Side-chain changes in a minibinder modelled against a tRNA-specific adenosine deaminase

The site on this alphaproteobacterial enzyme posed a mixed chemical problem: exposed aromatic and aliphatic side chains lay among charged residues and open backbone, so a binder had to cover greasy surface while satisfying the polar groups beside it. All structures and binding effects here were computed and would need experimental confirmation.

Target sequence: MMFNSPFKSRYMDLAINKAREAYRNGEVPVGAVIVNNEGEIVESAANSTISNHNPTDHAEMIVIRKVLRKLSVNRLDFCDLYVTLQPCPMCSHAISLTRIRRLYFGAYDKSYNLSDYSNHQKNFYKPEIVSGLSEDKCSRLLKDFFRELR

Starting binder, 68 residues: SRRLQRIGDLYNERVRQFLAAHGQDDEEFYENLSKQPPELKAALRQLETDVFRRYLTPEEFAAYLRSR

Backbone model:
Amino acid sequence: MMFNSPFKSRYMDLAINKAREAYRNGEVPVGAVIVNNEGEIVESAANSTISNHNPTDHAEMIVIRKVLRKLSVNRLDFCDLYVTLQPCPMCSHAISLTRIRRLYFGAYDKSYNLSDYSNHQKNFYKPEIVSGLSEDKCSRLLKDFFRELR
Amino acid sequence: SRRLQRIGDLYNERVRQFLAAHGQDDEEFYENLSKQPPELKAALRQLETDVFRRYLTPEEFAAYLRSR
């Protein structure tokens, strides 16, 4: 059992603040933060699919690209990713490709089945996953956003 | 768990208060962690240990020590 949730909520709080930024910009309110193994916040990002005219510009994809460029590296096995919503299959695969050490997510995404995440490659990397961190805060923000769109 | 969430909230508030007393915002501090004085980082580590020793069960505290 992973027992580091109480002191990791500060990073999820930052991701939630990025999600609120996305909300204010008319985006699905998802935020992401990458932290290195020393505890330093390396980068953060908000969902920007509408603003950037790019449906692949999820918070996870943006923050991953920012960190890879900033650090000039091909692997993030010394980094943890905090994201307010369970990654979609696209982002989940990107997380695996970059070898991110740990994935923390808040809200669960009921839009996908387990089969949508399947990969048949030998030796496919998977991060350590910690789910449900600050779940209520993350879920409420998403519920509020979609309720307002009706 | 609600108990563990409340302990985390307490810890984060104590960190915020400590950093504010040193003229620092907590987000800015952790964005520039490599540039921070070793003494300040050590004091925060001690604060973290003290909070968790007081509020976690012995089993939980042992798990915390193994994970940090």

The starting design, the first running best, covered target Phe3, Pro6 and Phe7 mainly with its third and fourth helices. Its first helix reached target Ser9 and Arg10, and its second lay along target Gly39 to Ile41.

Trial 1 made L33Y+L56F. Binder Leu33 had packed against target Gly39 and Glu40, with a backbone hydrogen bond to the latter, and binder Leu56 against target Phe3. Predicted affinity went down. The variant could not be placed reliably; the rings may have been too bulky.

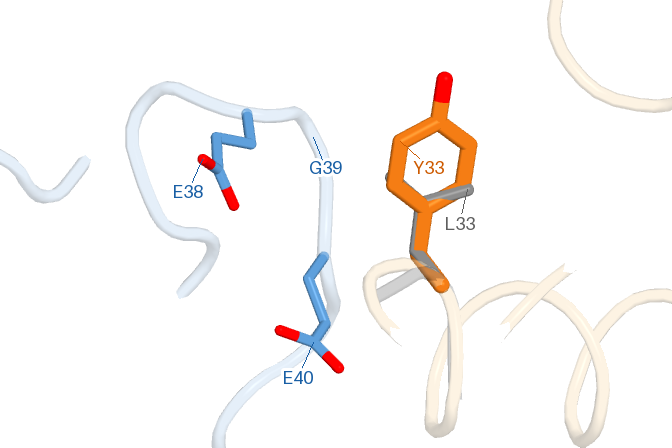
L33Y laid onto the earlier pose near target Glu38, Gly39 and Glu40, with the old side chain gray, the new one orange and target residues blue. Here and below, any dashes link polar atoms that lie close in one sampled model; only those that persist from model to model count as bonds in the text.

Trial 2, L33I+Y64R, changed the same leucine and binder Tyr64, which had rested on target Phe7. The variant showed a computed loss in affinity. Its pose was uncertain, but isoleucine branches closer to the helix backbone, and arginine would remove an aromatic partner from target Phe7.

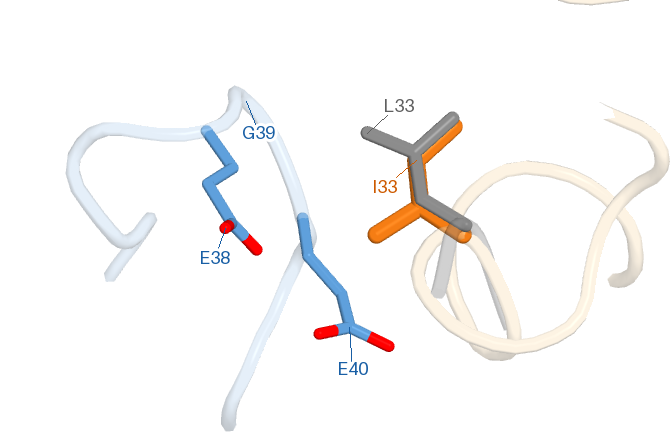
L33I laid onto the earlier pose beside target Glu38, Gly39 and Glu40.

In trial 3, F52I+E60W replaced binder Phe52, which had covered target Pro6 and Phe7, and binder Glu60, which had leaned on target Phe3. Modelled association seemed to deteriorate. No dependable pose emerged; isoleucine perhaps covered the two target rings less fully.

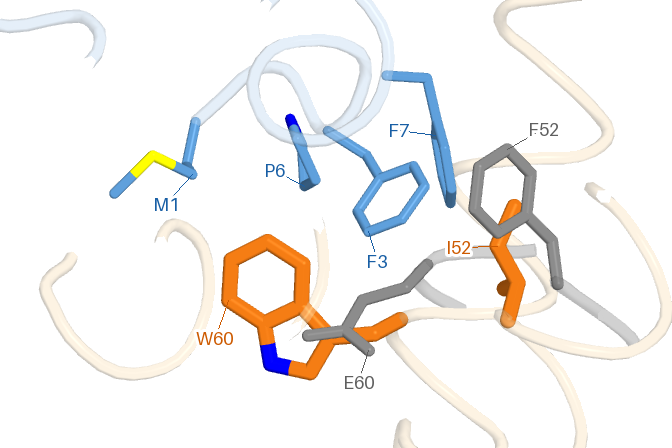
F52I+E60W with target Phe3, Pro6 and Phe7.

Trial 4, L33R+L56Y, returned to the binder leucines against target Gly39, Glu40 and Phe3. The variant was predicted to bind more weakly than the running best, and its placement was unresolved. Nearby target glutamates evidently did not guarantee that adding arginine would pay.

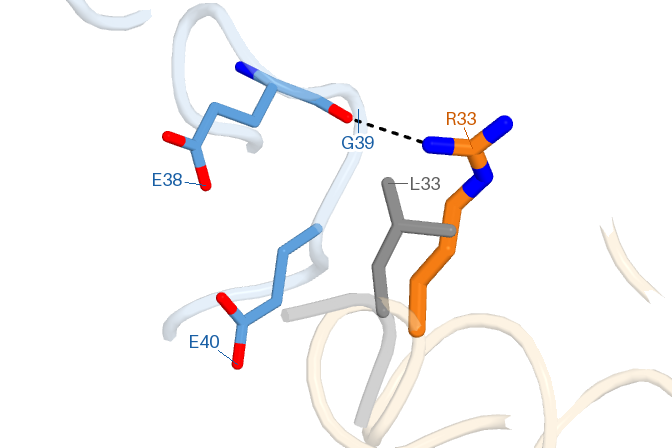
L33R beside target Glu38, Gly39 and Glu40.

Trial 5 made G8Y+E60L. Binder Gly8 had only grazed target Pro6, while binder Glu60 had contacted target Phe3. Incorporating the pair was expected to reduce affinity. The binding geometry was unclear, though a tyrosine in place of glycine could have held the first helix off the target.

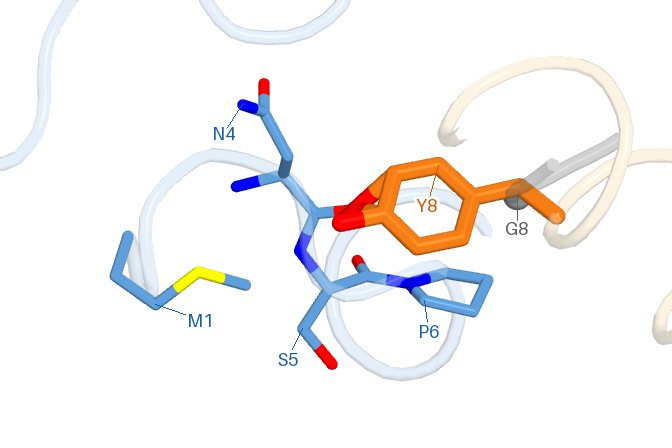
G8Y near target Asn4, Ser5 and Pro6.

Trial 6, E31D+A63T, altered binder Glu31, which had lain against target Ile41, and binder Ala63, against target Phe3. Computed affinity fell, with no trustworthy pose. Aspartate offers less carbon surface than glutamate, and both new residues suit helices less well, so either could have contributed.

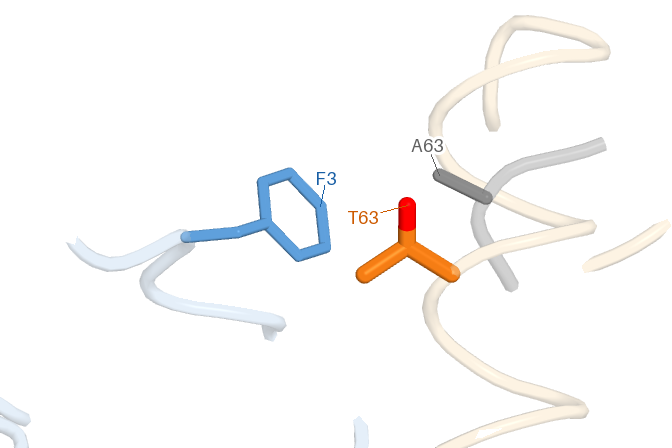
A63T next to target Phe3.

Trial 7 made E31P+N32P, replacing that glutamate on target Ile41 and binder Asn32, which had brushed target Glu40. The variant registered a predicted loss in affinity and could not be positioned with confidence. Proline lacks a backbone amide hydrogen, so consecutive prolines probably distorted the second helix.

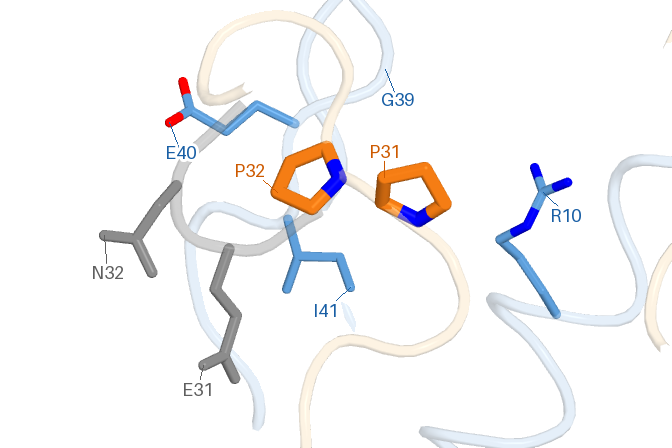
E31P+N32P laid onto the earlier pose near target Gly39, Glu40 and Ile41.

In trial 8, Q5E+E27L changed binder Gln5, which had no persistent contact, and binder Glu27, which had touched target Leu14. Modelled association seemed to improve greatly, and the variant became the running best. Binder Glu5 packed against target Ser134 and Asp136 and hydrogen-bonded to the backbone of Asp136 and Lys137, despite the like charge on Asp136. Binder Leu27 settled on target Ile41. Binder Asp9 gained a salt bridge to target Lys137, and binder Gly8 and Asn12 gained hydrogen bonds to target Ser9. A carboxylate accepting backbone hydrogen bonds and a new hydrophobic contact could both have helped; their shares were not separated.

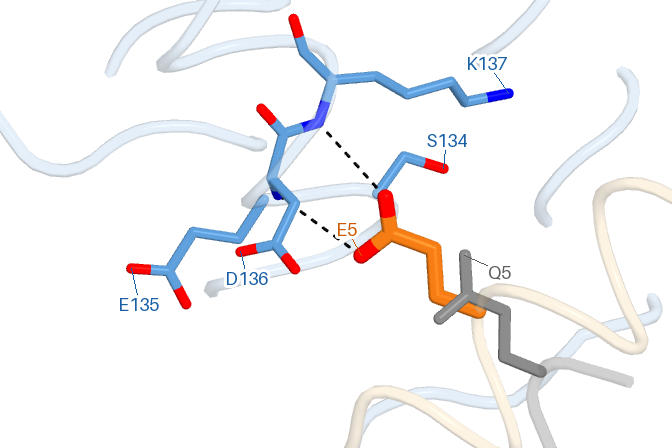
Q5E with target Ser134, Glu135, Asp136 and Lys137.

Trial 9, D9Y+R16G, replaced binder Asp9 and Arg16, which had formed salt bridges with target Lys137 and Asp13, respectively. The variant was predicted to bind far more weakly than the running best. Binder Tyr9 packed on target Phe7, Gly16 made no lasting contact, and binder Glu5 lost its hold on target Ser134 and Asp136. The charge pairs had probably helped to position the first helix.

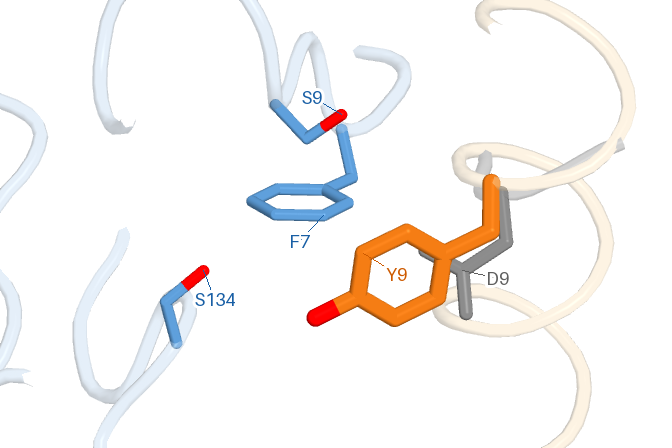
D9Y, with the old binder laid onto the new pose, near target Phe7, Ser9 and Ser134.

Trial 10, R16A+L27E, changed the binder arginine paired with target Asp13 and the binder leucine on target Ile41. These mutations were expected to reduce affinity sharply. Binder Ala16 scarcely reached target Arg10, Glu27 returned to target Leu14, and binder Tyr11 and Asn12 lost contacts around target Ser9, Arg10 and Asp13. Losing either the salt bridge or the hydrophobic contact could have been responsible.

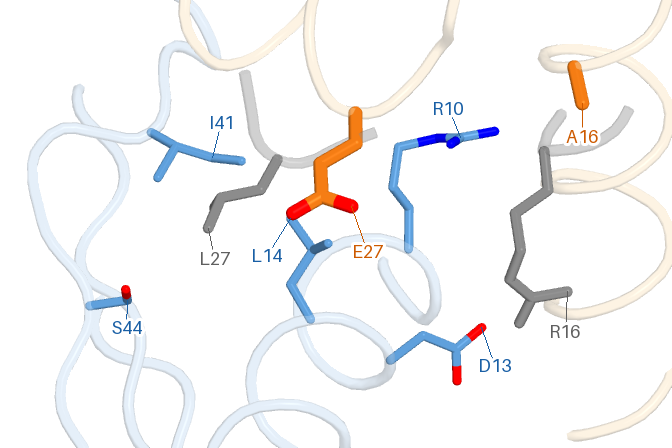
R16A+L27E with target Arg10, Asp13, Leu14 and Ile41.

Trial 11 made Y30H+L33K. Binder Tyr30 had packed against target Arg10, Leu14 and Ile41 and shared a backbone hydrogen bond with Ile41; binder Leu33 had covered target Gly39 and Glu40. Predicted affinity dropped steeply, leaving no reliable pose. The more polar replacements likely made poorer packing partners.

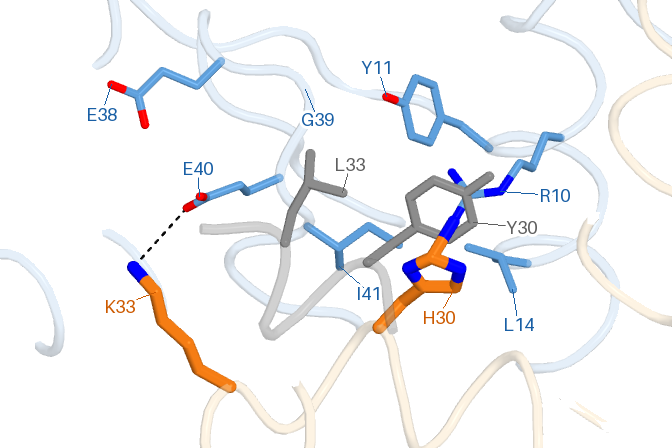
Y30H+L33K with target Arg10, Leu14, Gly39, Glu40 and Ile41.

Trial 12 made Y11E+N32H. Binder Tyr11 had packed on target Phe7 and Arg10 and hydrogen-bonded to the arginine, whereas binder Asn32 had only skimmed target Glu40. The variant showed a large computed loss in affinity. Its pose was indeterminate, but glutamate, although complementary in charge, presumably could not replace the ring's broad surface.

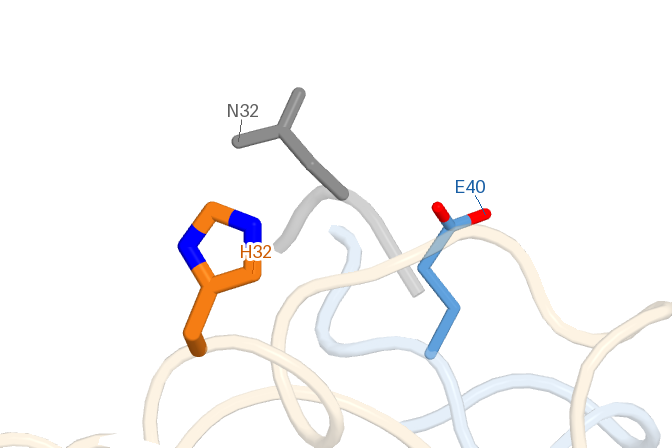
N32H laid onto the earlier pose beside target Glu40.

In trial 13, V15E+E48F replaced binder Val15, in light contact with target Arg10, and binder Glu48, which had formed a salt bridge to it. Modelled association seemed to deteriorate severely, and no placement was convincing. Moving the negative charge may have spoiled the pairing, or the substitutions may have disturbed the binder's own packing.

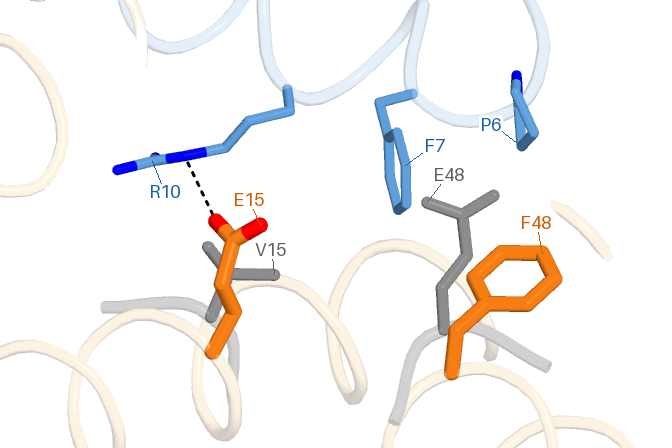
V15E+E48F near target Pro6, Phe7 and Arg10.

Trial 14, S1D+E60D, changed binder Ser1 and Glu60, neither then in steady contact with the target. The variant was predicted to bind more weakly than the running best. Binder Asp1 stayed free, while Asp60 touched target Phe3. Binder Leu4 and Asn12 gained packing on target Pro6 and Arg10, respectively, but binder Gly8 lost its hydrogen bond to target Ser9. These mixed changes did not clearly explain the result.

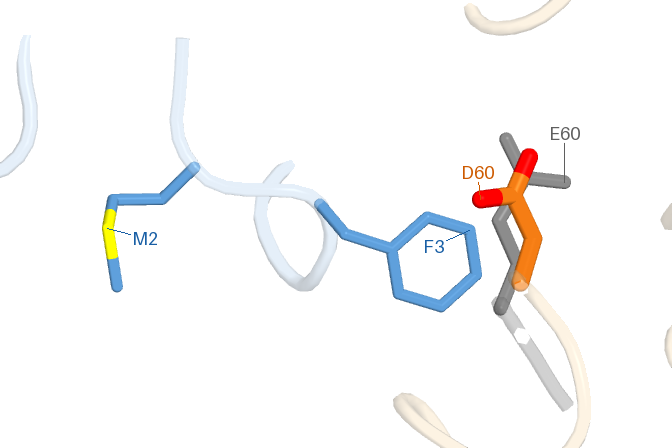
E60D near target Met2 and Phe3.

Trial 15 made K41R+L47V in the binder's third helix, where neither residue had held a target contact. Incorporating them was expected to boost affinity, and the variant became the running best. Both positions remained out of contact, but binder Glu5 added a hydrogen bond to the backbone of target Glu135, and binder Leu56 and Ala63 gained packing on target Phe7. The effect was presumably indirect, perhaps a small adjustment of the helical bundle.

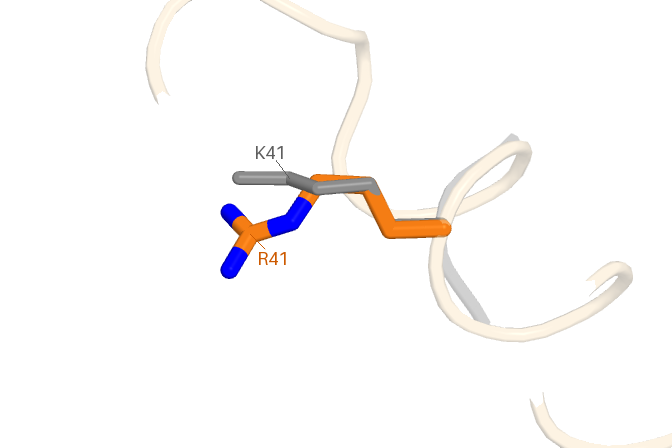
K41R, with no target residue close enough to be drawn.

Trial 16, S1N+L27Y, replaced binder Ser1, by then grazing target Asn4, and binder Leu27, on target Ile41. Computed affinity fell heavily, and the pose became uncertain. Like glutamate, tyrosine may have fitted this spot less well than leucine, though neither was tested alone.

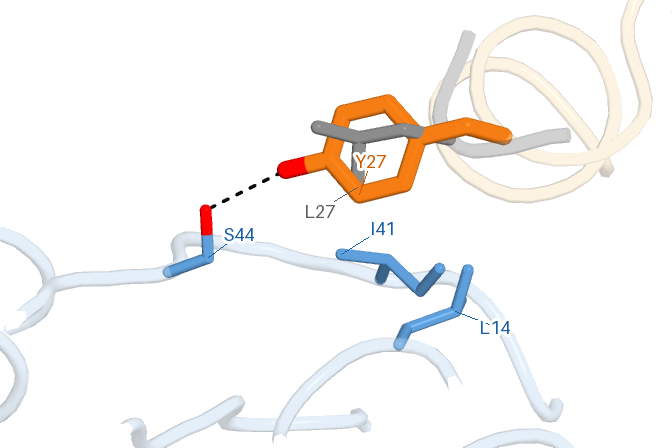
L27Y with target Leu14, Ile41 and Ser44.

The best design overall came from trial 15 and carried Q5E+E27L+K41R+L47V. It had a confidently modelled interface and was predicted to bind far better than the start.

Final sequence: SRRLERIGDLYNERVRQFLAAHGQDDLEFYENLSKQPPELRAALRQVETDVFRRYLTPEEFAAYLRSR

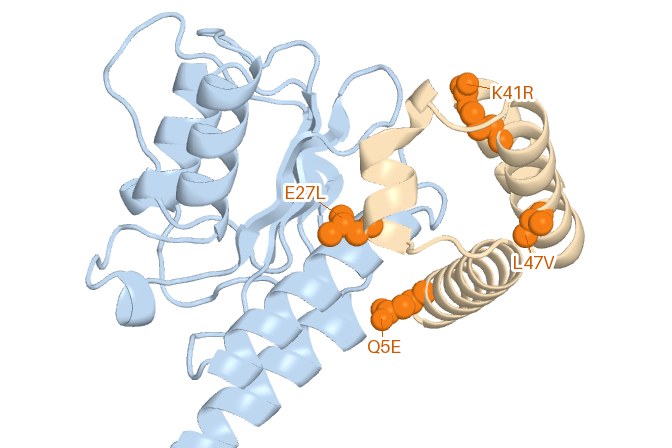
The whole final complex, with the target pale blue, the binder pale orange and side chains differing from the start as orange spheres.

The predictions favored a polar anchor on the binder's first helix: Glu5 against the backbone of target Glu135 to Lys137, Asp9 paired with target Lys137, Arg16 with target Asp13, and tiny Gly8 and polar Asn12 against target Ser9. They also favored hydrophobic cover in two places. Binder Leu27, Tyr30 and Leu33 lay along target Gly39 to Ile41, while binder Phe52, Leu56, Ala63 and Tyr64 gathered around target Phe3, Pro6 and Phe7. Target Arg10 was met by the ring of binder Tyr11 and the charge of binder Asp26.

The predictions disfavored removing the salt bridges, replacing interface aromatics, exchanging the contacting leucines, enlarging binder Gly8 and putting proline in the second helix. Because every trial changed two residues, these preferences remained inferences about individual positions.